# Fitting a Minibinder to an Acylphosphatase Surface

A surface that mixes nonpolar groups with charged ones poses a chemical problem: a binder must cover the former without stripping water from the latter and leaving them unpaired. This site on acylphosphatase from Pteriomorphia presented such a mixture, with proline, valine and tyrosine alongside lysine and aspartate.

Target sequence: MAYQRFISVDFELCGNVQGVAMKPYTYVEANKIGVVGKMMNTEKGTIRGTIQGNKSQIENMKNYLVTRGSPYSSVSKATFYNEHEVVHREFSKFTIDPTDW

Starting 70-residue binder: MLEELRRLEAEIERLRARATDPRIKGGADVILEVLRILRAQGDEVTEEDVRFARTYSNGVIALLRADIAQ

The two are predicted to dock like this:
């Protein structure tokens, strides 16, 4: 029997991610899946962030980020990095960081 | 804070009912779900959460109004 530990992974999304709802779509899906973390725009027009959750939640969220996104945007490249186990989730919920508007 | 979220939700619902562009209406539905998720958090909602909701609500309201005006 394996302990269910949390996984942290960072991501960056490239492509046509502009539009009304890319960040709100992701916010809703993150809450549905149950991951915590954050996301923000970058000055390059990409989206960067961190997601944390159990293995199943992370796999589901990665799949969402690669294949779905907003129906009015297209992710041409999704990069996942810095994947590691954490003892405690470092966020209390999934949030959109307004600092990088 | 929660009153502003409810006000934004009501305005988006009103405008969405008049709009015709399915892409804009779909975006409005997502923002309505954001507002529902936030209101369910009650006292845990922060000023940062409200700013996020306000920004995207105002954006979709502008799109809805433009669609209606066509």
């Amino acid at each position: 029997m394996a302990y269910q530990r949390f996984i942290s992974v960072d991501f960056e999304l490239c492509g046509n991610v502009q539009g009304v709802a890319m960040k709100p779509y992701t916010y809703v899906e993150a809450n549905k899946i149950g991951v915590v973390g954050k996301m923000m725009n970058t000055e390059k027009g990409t989206i960067r962030g961190t997601i944390q959750g159990n293995k199943s939640q992370i796999e589901n969220m990665k799949n969402y980020l690669v294949t779905r996104g907003s129906p009015y945007s297209s992710v041409s490249k999704a990069t996942f990095y810095n994947e590691h186990e954490v003892v405690h989730r470092e966020f209390s919920k999934f949030t959109i960081d307004p600092t990088d508007w | 804070m929660l009153e502003e979220l409810r006000r934004l939700e009501a305005e988006i619902e009103r405008l969405r009912a008049r709009a015709t562009d399915p892409r804009i209406k779909g975006g409005a539905d997502v923002i309505l779900e954001v507002l529902r998720i936030l209101r369910a958090q009650g006292d845990e909602v922060t000023e940062e959460d409200v700013r996020f909701a306000r920004t995207y609500s105002n954006g979709v309201i502008a799109l809805l109004r433009a669609d209606i005006a066509q």

All structures and outcomes here, whether gains, losses or ties, were estimated by computation rather than measured. A script made each candidate by substituting residues in the best binder so far, called the incumbent, and each was compared with that incumbent.

## Candidate 1

The binder substitutions were Phe52 to Val and Tyr56 to Pro, both in helix 3. Phe52 had rested against target Pro24, Tyr27 and Ile96, and Tyr56 against Pro24. The result was a large predicted loss. Val52 met target Ile96 and Pro98, while Pro56 met Trp101. Lost aromatic packing and proline's disruption of the helix could both have contributed.

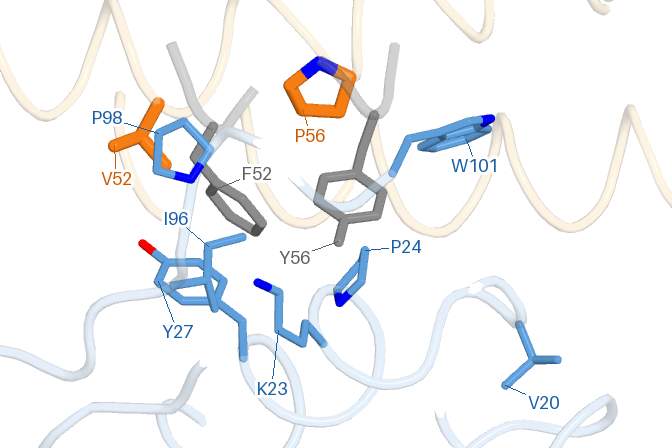
Phe52 to Val and Tyr56 to Pro (old side chains gray, new orange), with target residues including Pro24, Tyr27 and Ile96 (blue). Only one of the repeated predictions is pictured each time, with dashes for its possible hydrogen bonds; some don't hold up in repeat predictions, and the text doesn't count them.

## Candidate 2

Gln41 to Met altered a helix 2 residue hydrogen-bonded to target Lys93, and Glu48 to Lys altered a helix 3 residue touching target Pro98. Computed binding went down. Both replacements kept their neighbors, but methionine lost the hydrogen bond, a plausible cause that was not tested alone.

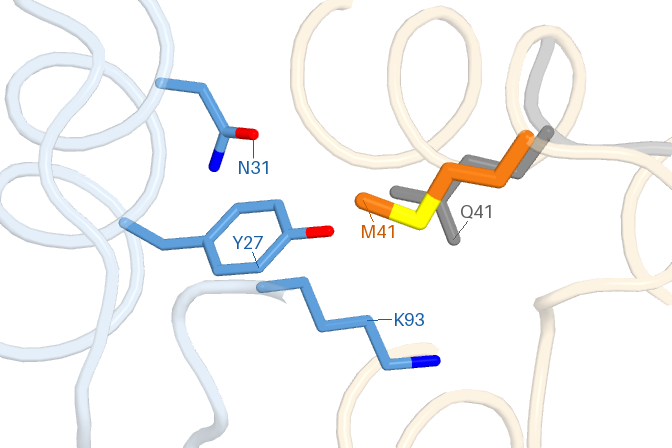
Gln41 to Met, with target Tyr27, Asn31 and Lys93.

## Candidate 3

This candidate combined Leu38 to Gln, Glu48 to Arg and Thr55 to Ile. Leu38, in helix 2, had leaned on target Tyr27 and Glu48 on Pro98; Thr55, in helix 3, had no consistent partner. A predicted gain made this the incumbent. Arg48 kept Pro98 and formed a salt bridge with target Asp97, Gln38 only grazed Tyr27, and Ile55 remained unengaged. Reversing the charge beside an aspartate may have helped, but no single substitution could be credited.

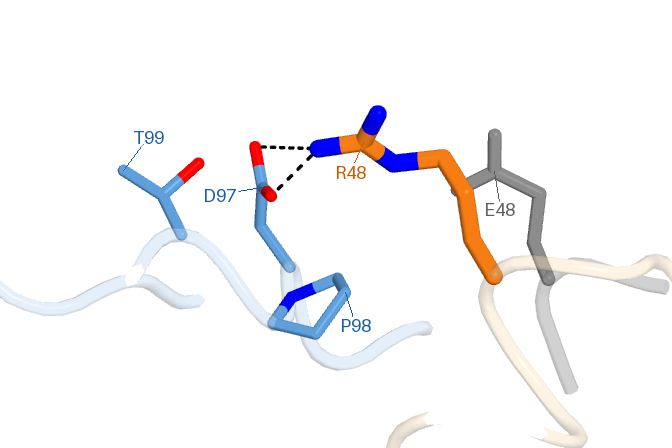
Glu48 to Arg, with target Asp97, Pro98 and Thr99.

## Candidate 4

Ile37 to Thr was paired with Arg51 to Phe. From helix 2, Ile37 had covered target Tyr27, Val28 and Asn31; from helix 3, Arg51 had touched target Pro98. Computed binding fell sharply, and the binder could not be placed reliably. Threonine may have been too small and polar, although the arginine replacement could also have been responsible.

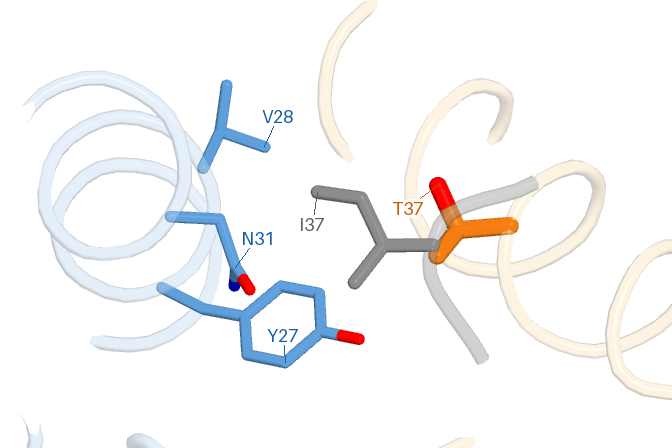
Ile37 to Thr, with target Tyr27, Val28 and Asn31.

## Candidate 5

Glu33 to Lys changed a helix 2 contact with target Val28, while Arg48 to Lys changed the partner of target Asp97 and Pro98. Computed binding was essentially unchanged, and the incumbent stayed. The lysines retained the Val28 and Pro98 contacts without the salt bridge, suggesting that the bridge was dispensable, unless the substitutions offset each other.

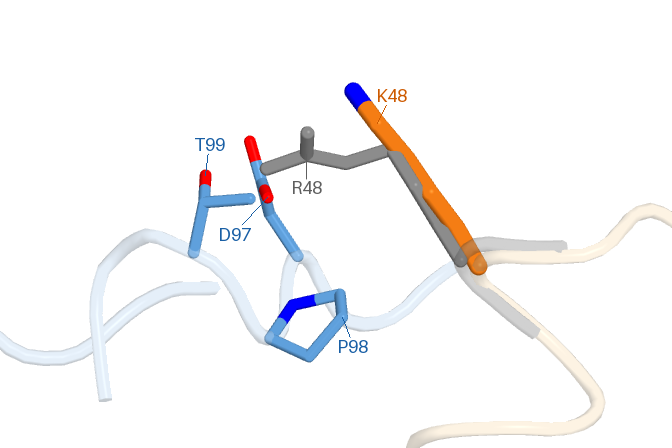
Arg48 to Lys, with target Asp97, Pro98 and Thr99.

## Candidate 6

Val45 to Phe enlarged a binder loop residue that had only brushed target Lys93. A large predicted loss followed. Phe45 found no lasting partner, and binder Phe52 lost target Lys23 and Pro24, although new contacts appeared elsewhere. The bulky ring probably disturbed the interface indirectly.

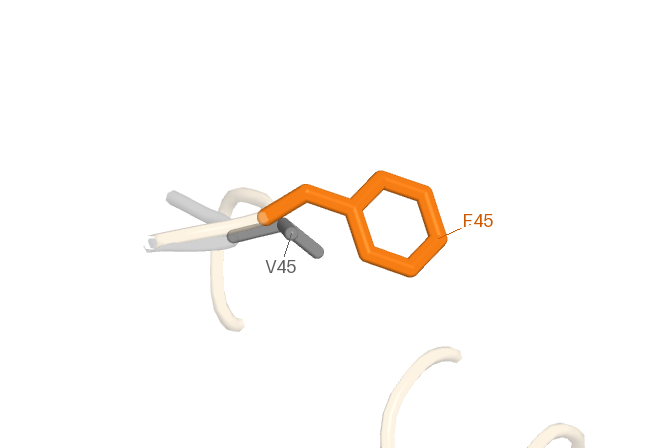
Val45 to Phe, with the old binder overlaid on the new pose and no target residue near enough to draw.

## Candidate 7

Phe52 to Arg replaced the ring lying against target Lys23, Pro24, Tyr27 and Ile96. Computed binding dropped steeply. Arg52 reached only Ile96 and Pro98, and binder Gln41 lost its hydrogen bond to target Lys93. New packing against target Trp101 did not compensate. A flexible, charged chain apparently could not replace a ring on this largely nonpolar patch.

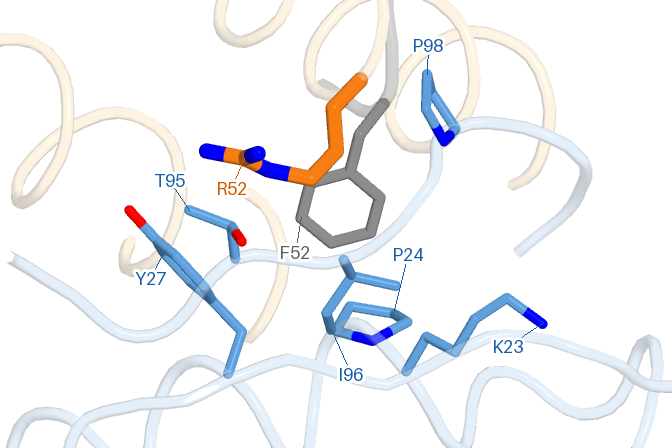
Phe52 to Arg, with target Lys23, Pro24, Tyr27, Ile96 and Pro98.

## Candidate 8

Tyr56 to Glu put an acid where a ring had touched target Pro24. Computed binding went up, and the substitution was carried forward. Glu56 still touched Pro24, so the contacts did not explain the gain. Attraction to nearby target Lys23 was possible, but no salt bridge appeared.

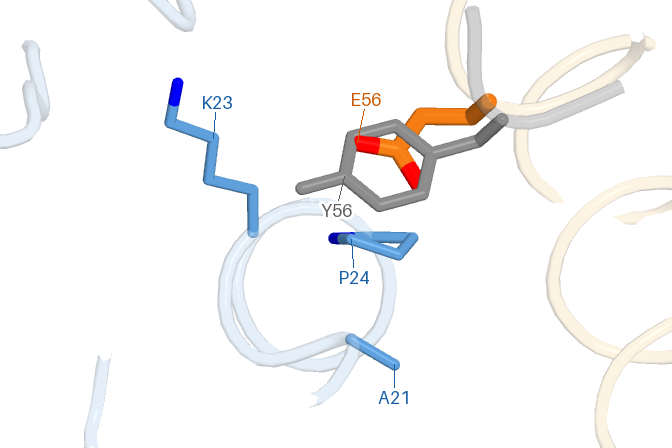
Tyr56 to Glu, with target Ala21, Lys23 and Pro24.

## Candidate 9

Gln41 to Ser shortened the hydrogen-bonding partner of target Lys93, and Arg51 to Tyr replaced a neighbor of target Pro98. The predicted loss was large, and no dependable arrangement of the complex emerged. Serine may have lacked glutamine's reach, but its effect could not be separated from tyrosine's.

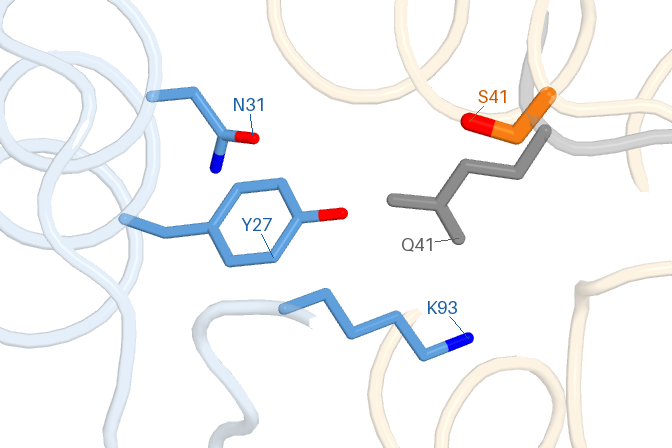
Gln41 to Ser, overlaid on the earlier design's pose, with target Tyr27, Asn31 and Lys93.

## Candidate 10

Arg51 to Tyr came next with Phe52 to Ile. The arginine had contacted target Pro98, and the phenylalanine the patch around target Pro24 and Ile96. Computed binding went far down, leaving the binder's placement uncertain. This fitted a need for the Phe52 ring, although every candidate with an aromatic residue at position 51 had also fared poorly.

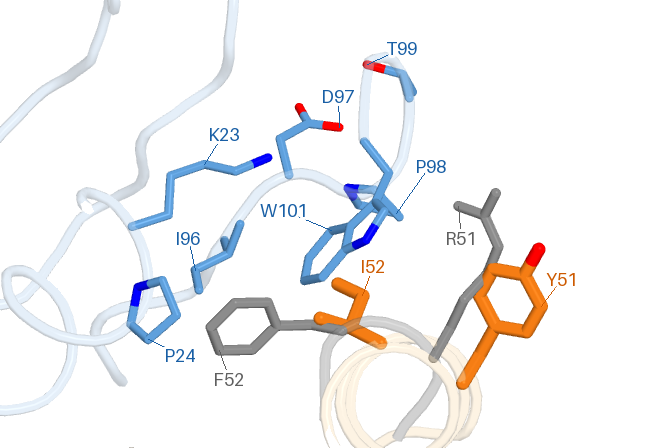
Arg51 to Tyr and Phe52 to Ile, with target Pro24, Ile96 and Pro98.

## Candidate 11

Val34 to Met lengthened a helix 2 side chain seated against target Pro24 and Tyr27. This alone produced a large predicted loss. Met34 kept Tyr27 but lost Pro24, suggesting that compact valine fitted a space that a longer nonpolar chain did not.

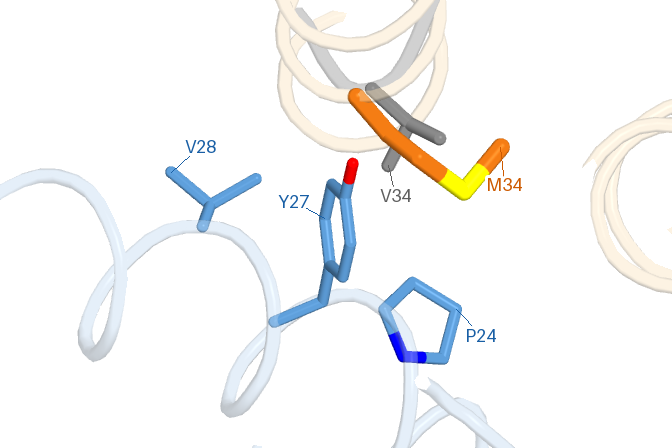
Val34 to Met, with target Pro24, Tyr27 and Val28.

## Candidate 12

Arg23 to Glu and Gly27 to Asp added acids to helix 2. Arg23 had scarcely reached target Tyr72, and Gly27 had no regular contact. The pair brought a predicted gain and entered the incumbent. Both new residues lay against Tyr72, and Asp27 hydrogen-bonded to target Tyr25 and Tyr72. Carboxylates readily accept hydrogen bonds from tyrosine hydroxyls, a likely benefit here, though neither substitution was tested separately.

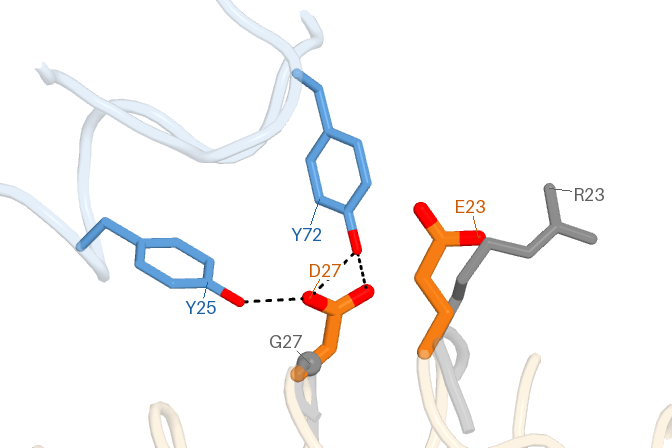
Arg23 to Glu and Gly27 to Asp, with target Tyr25 and Tyr72.

## Candidate 13

Glu56 to Asp removed one methylene from the side chain touching target Pro24. Computed binding went down sharply. The binder adopted a different pose, in which Asp56 formed a salt bridge with target Lys23 and a hydrogen bond with target Asn41. Charge alone was evidently insufficient; glutamate's extra reach or greater helix preference may have mattered.

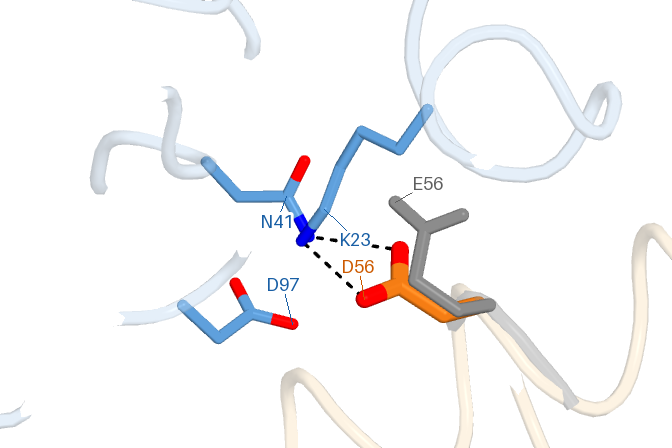
Glu56 to Asp, with the old binder overlaid on the new pose beside target Lys23, Asn41 and Asp97.

## Candidate 14

The substitutions were Val34 to Pro, Gln38 to Leu and Glu56 to Lys. Val34 had engaged target Pro24 and Tyr27, Gln38 had skimmed Tyr27, and Glu56 had met Pro24. There was a large predicted loss. In an altered pose, Pro34 and Leu38 held no stable contacts, and Lys56 just reached target Trp101. Proline may have distorted helix 2, among several possible causes.

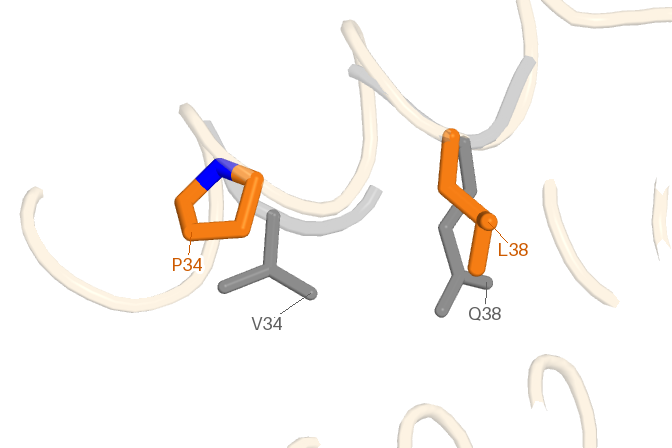
Val34 to Pro and Gln38 to Leu, with the old binder overlaid on the new pose and no target residue within drawing range.

## Candidate 15

Gly26 to Trp and Val34 to Tyr introduced rings into helix 2. Gly26 had lightly touched target Tyr25, while Val34 had sat against Pro24 and Tyr27. Computed binding fell far below the incumbent's. No trustworthy pose was found, so crowding by either ring remained a conjecture.

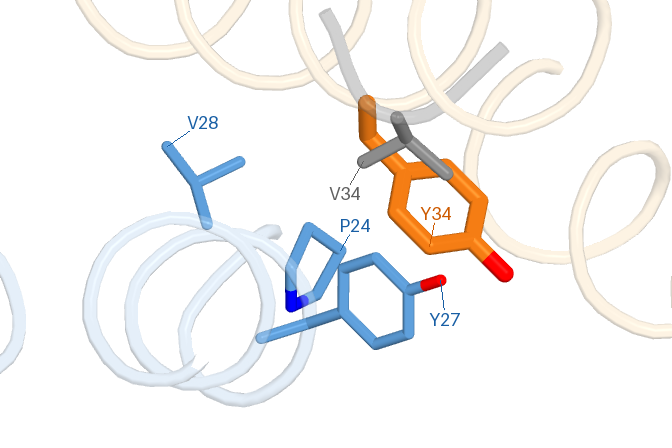
Val34 to Tyr, with target Pro24, Tyr27 and Val28.

## Candidate 16

Asp27 to Glu accompanied Glu33 to Asp and Glu44 to Gln. Asp27 had hydrogen-bonded to target Tyr25 and Tyr72, Glu33 had touched target Val28, and loop residue Glu44 had shared a backbone hydrogen bond with target Lys93. The outcome was a predicted loss. Asp33 and Gln44 preserved their contacts, whereas Glu27 touched Tyr72 but bonded to neither tyrosine. Its extra length was the likeliest cause, though unproven.

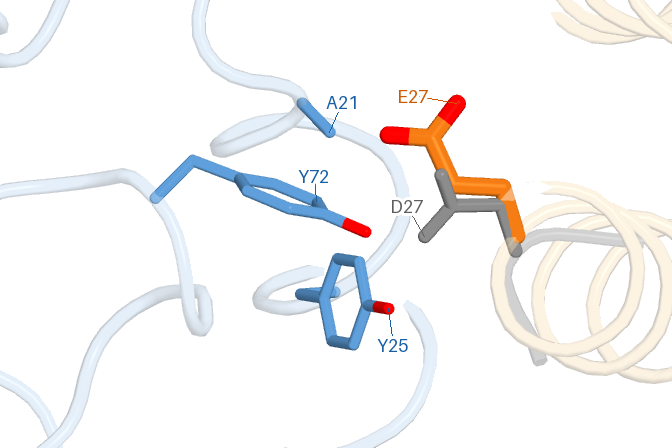
Asp27 to Glu, with target Ala21, Tyr25 and Tyr72.

## Candidate 17

This candidate carried Glu23 to Asp, Val34 to Ile and Glu56 to His. Glu23 had contacted target Tyr72, Val34 target Pro24 and Tyr27, and Glu56 target Pro24. Computed binding went down steeply. Asp23 made a backbone hydrogen bond with Tyr72, Ile34 added target Val28, and His56 added target Trp101 and a hydrogen bond to the Asp100 backbone. However, binder Ile37 lost Val28 and Phe52 lost Pro24, suggesting that the new contacts displaced more valuable ones.

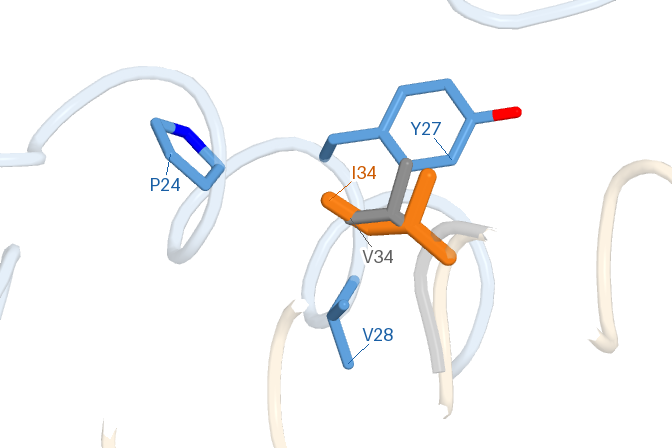
Val34 to Ile, with target Pro24, Tyr27 and Val28.

## The resulting design

Candidate 12 was the best overall, with a large predicted gain over the start. It carried Arg23 to Glu, Gly27 to Asp, Leu38 to Gln, Glu48 to Arg, Thr55 to Ile and Tyr56 to Glu, and its interface was predicted with confidence.

Final sequence: MLEELRRLEAEIERLRARATDPEIKGDADVILEVLRIQRAQGDEVTERDVRFARIESNGVIALLRADIAQ

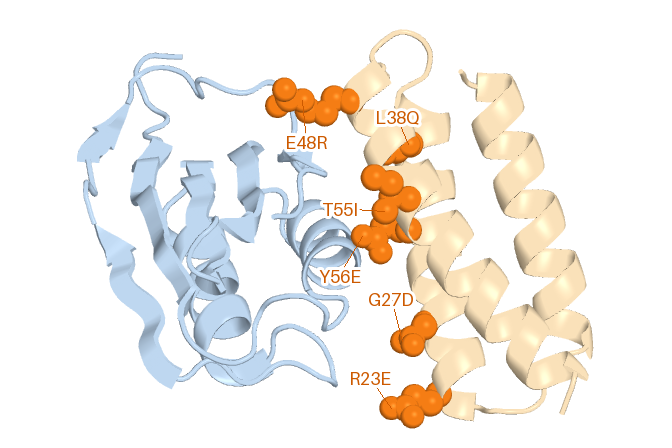
The final complex, with the target pale blue, the binder pale orange and the substituted side chains as orange spheres.

The predictions favored a closely fitted nonpolar center: compact Val34, hydrophobic Ile37 and aromatic Phe52, joined by Val30 and Ile31, covering the target around Pro24, Tyr27, Val28 and Ile96. Around it, they favored polar residues of suitable length. Binder Asp27, accompanied by Glu23, engaged target Tyr25 and Tyr72; binder Gln41, Glu44 and Asp49 held target Lys93; and glutamate outperformed both tyrosine and aspartate at binder position 56. Binder Arg48 and Arg51 lay against target Pro98, with no Asp97 salt bridge in the final model.

The predictions disfavored enlarging binder Val34, removing the Phe52 ring and putting a bulky ring at loop position 45. Helical prolines and aromatic residues at position 51 also looked unfavorable, though only in combinations. Added contacts were no advantage when the central packing was lost.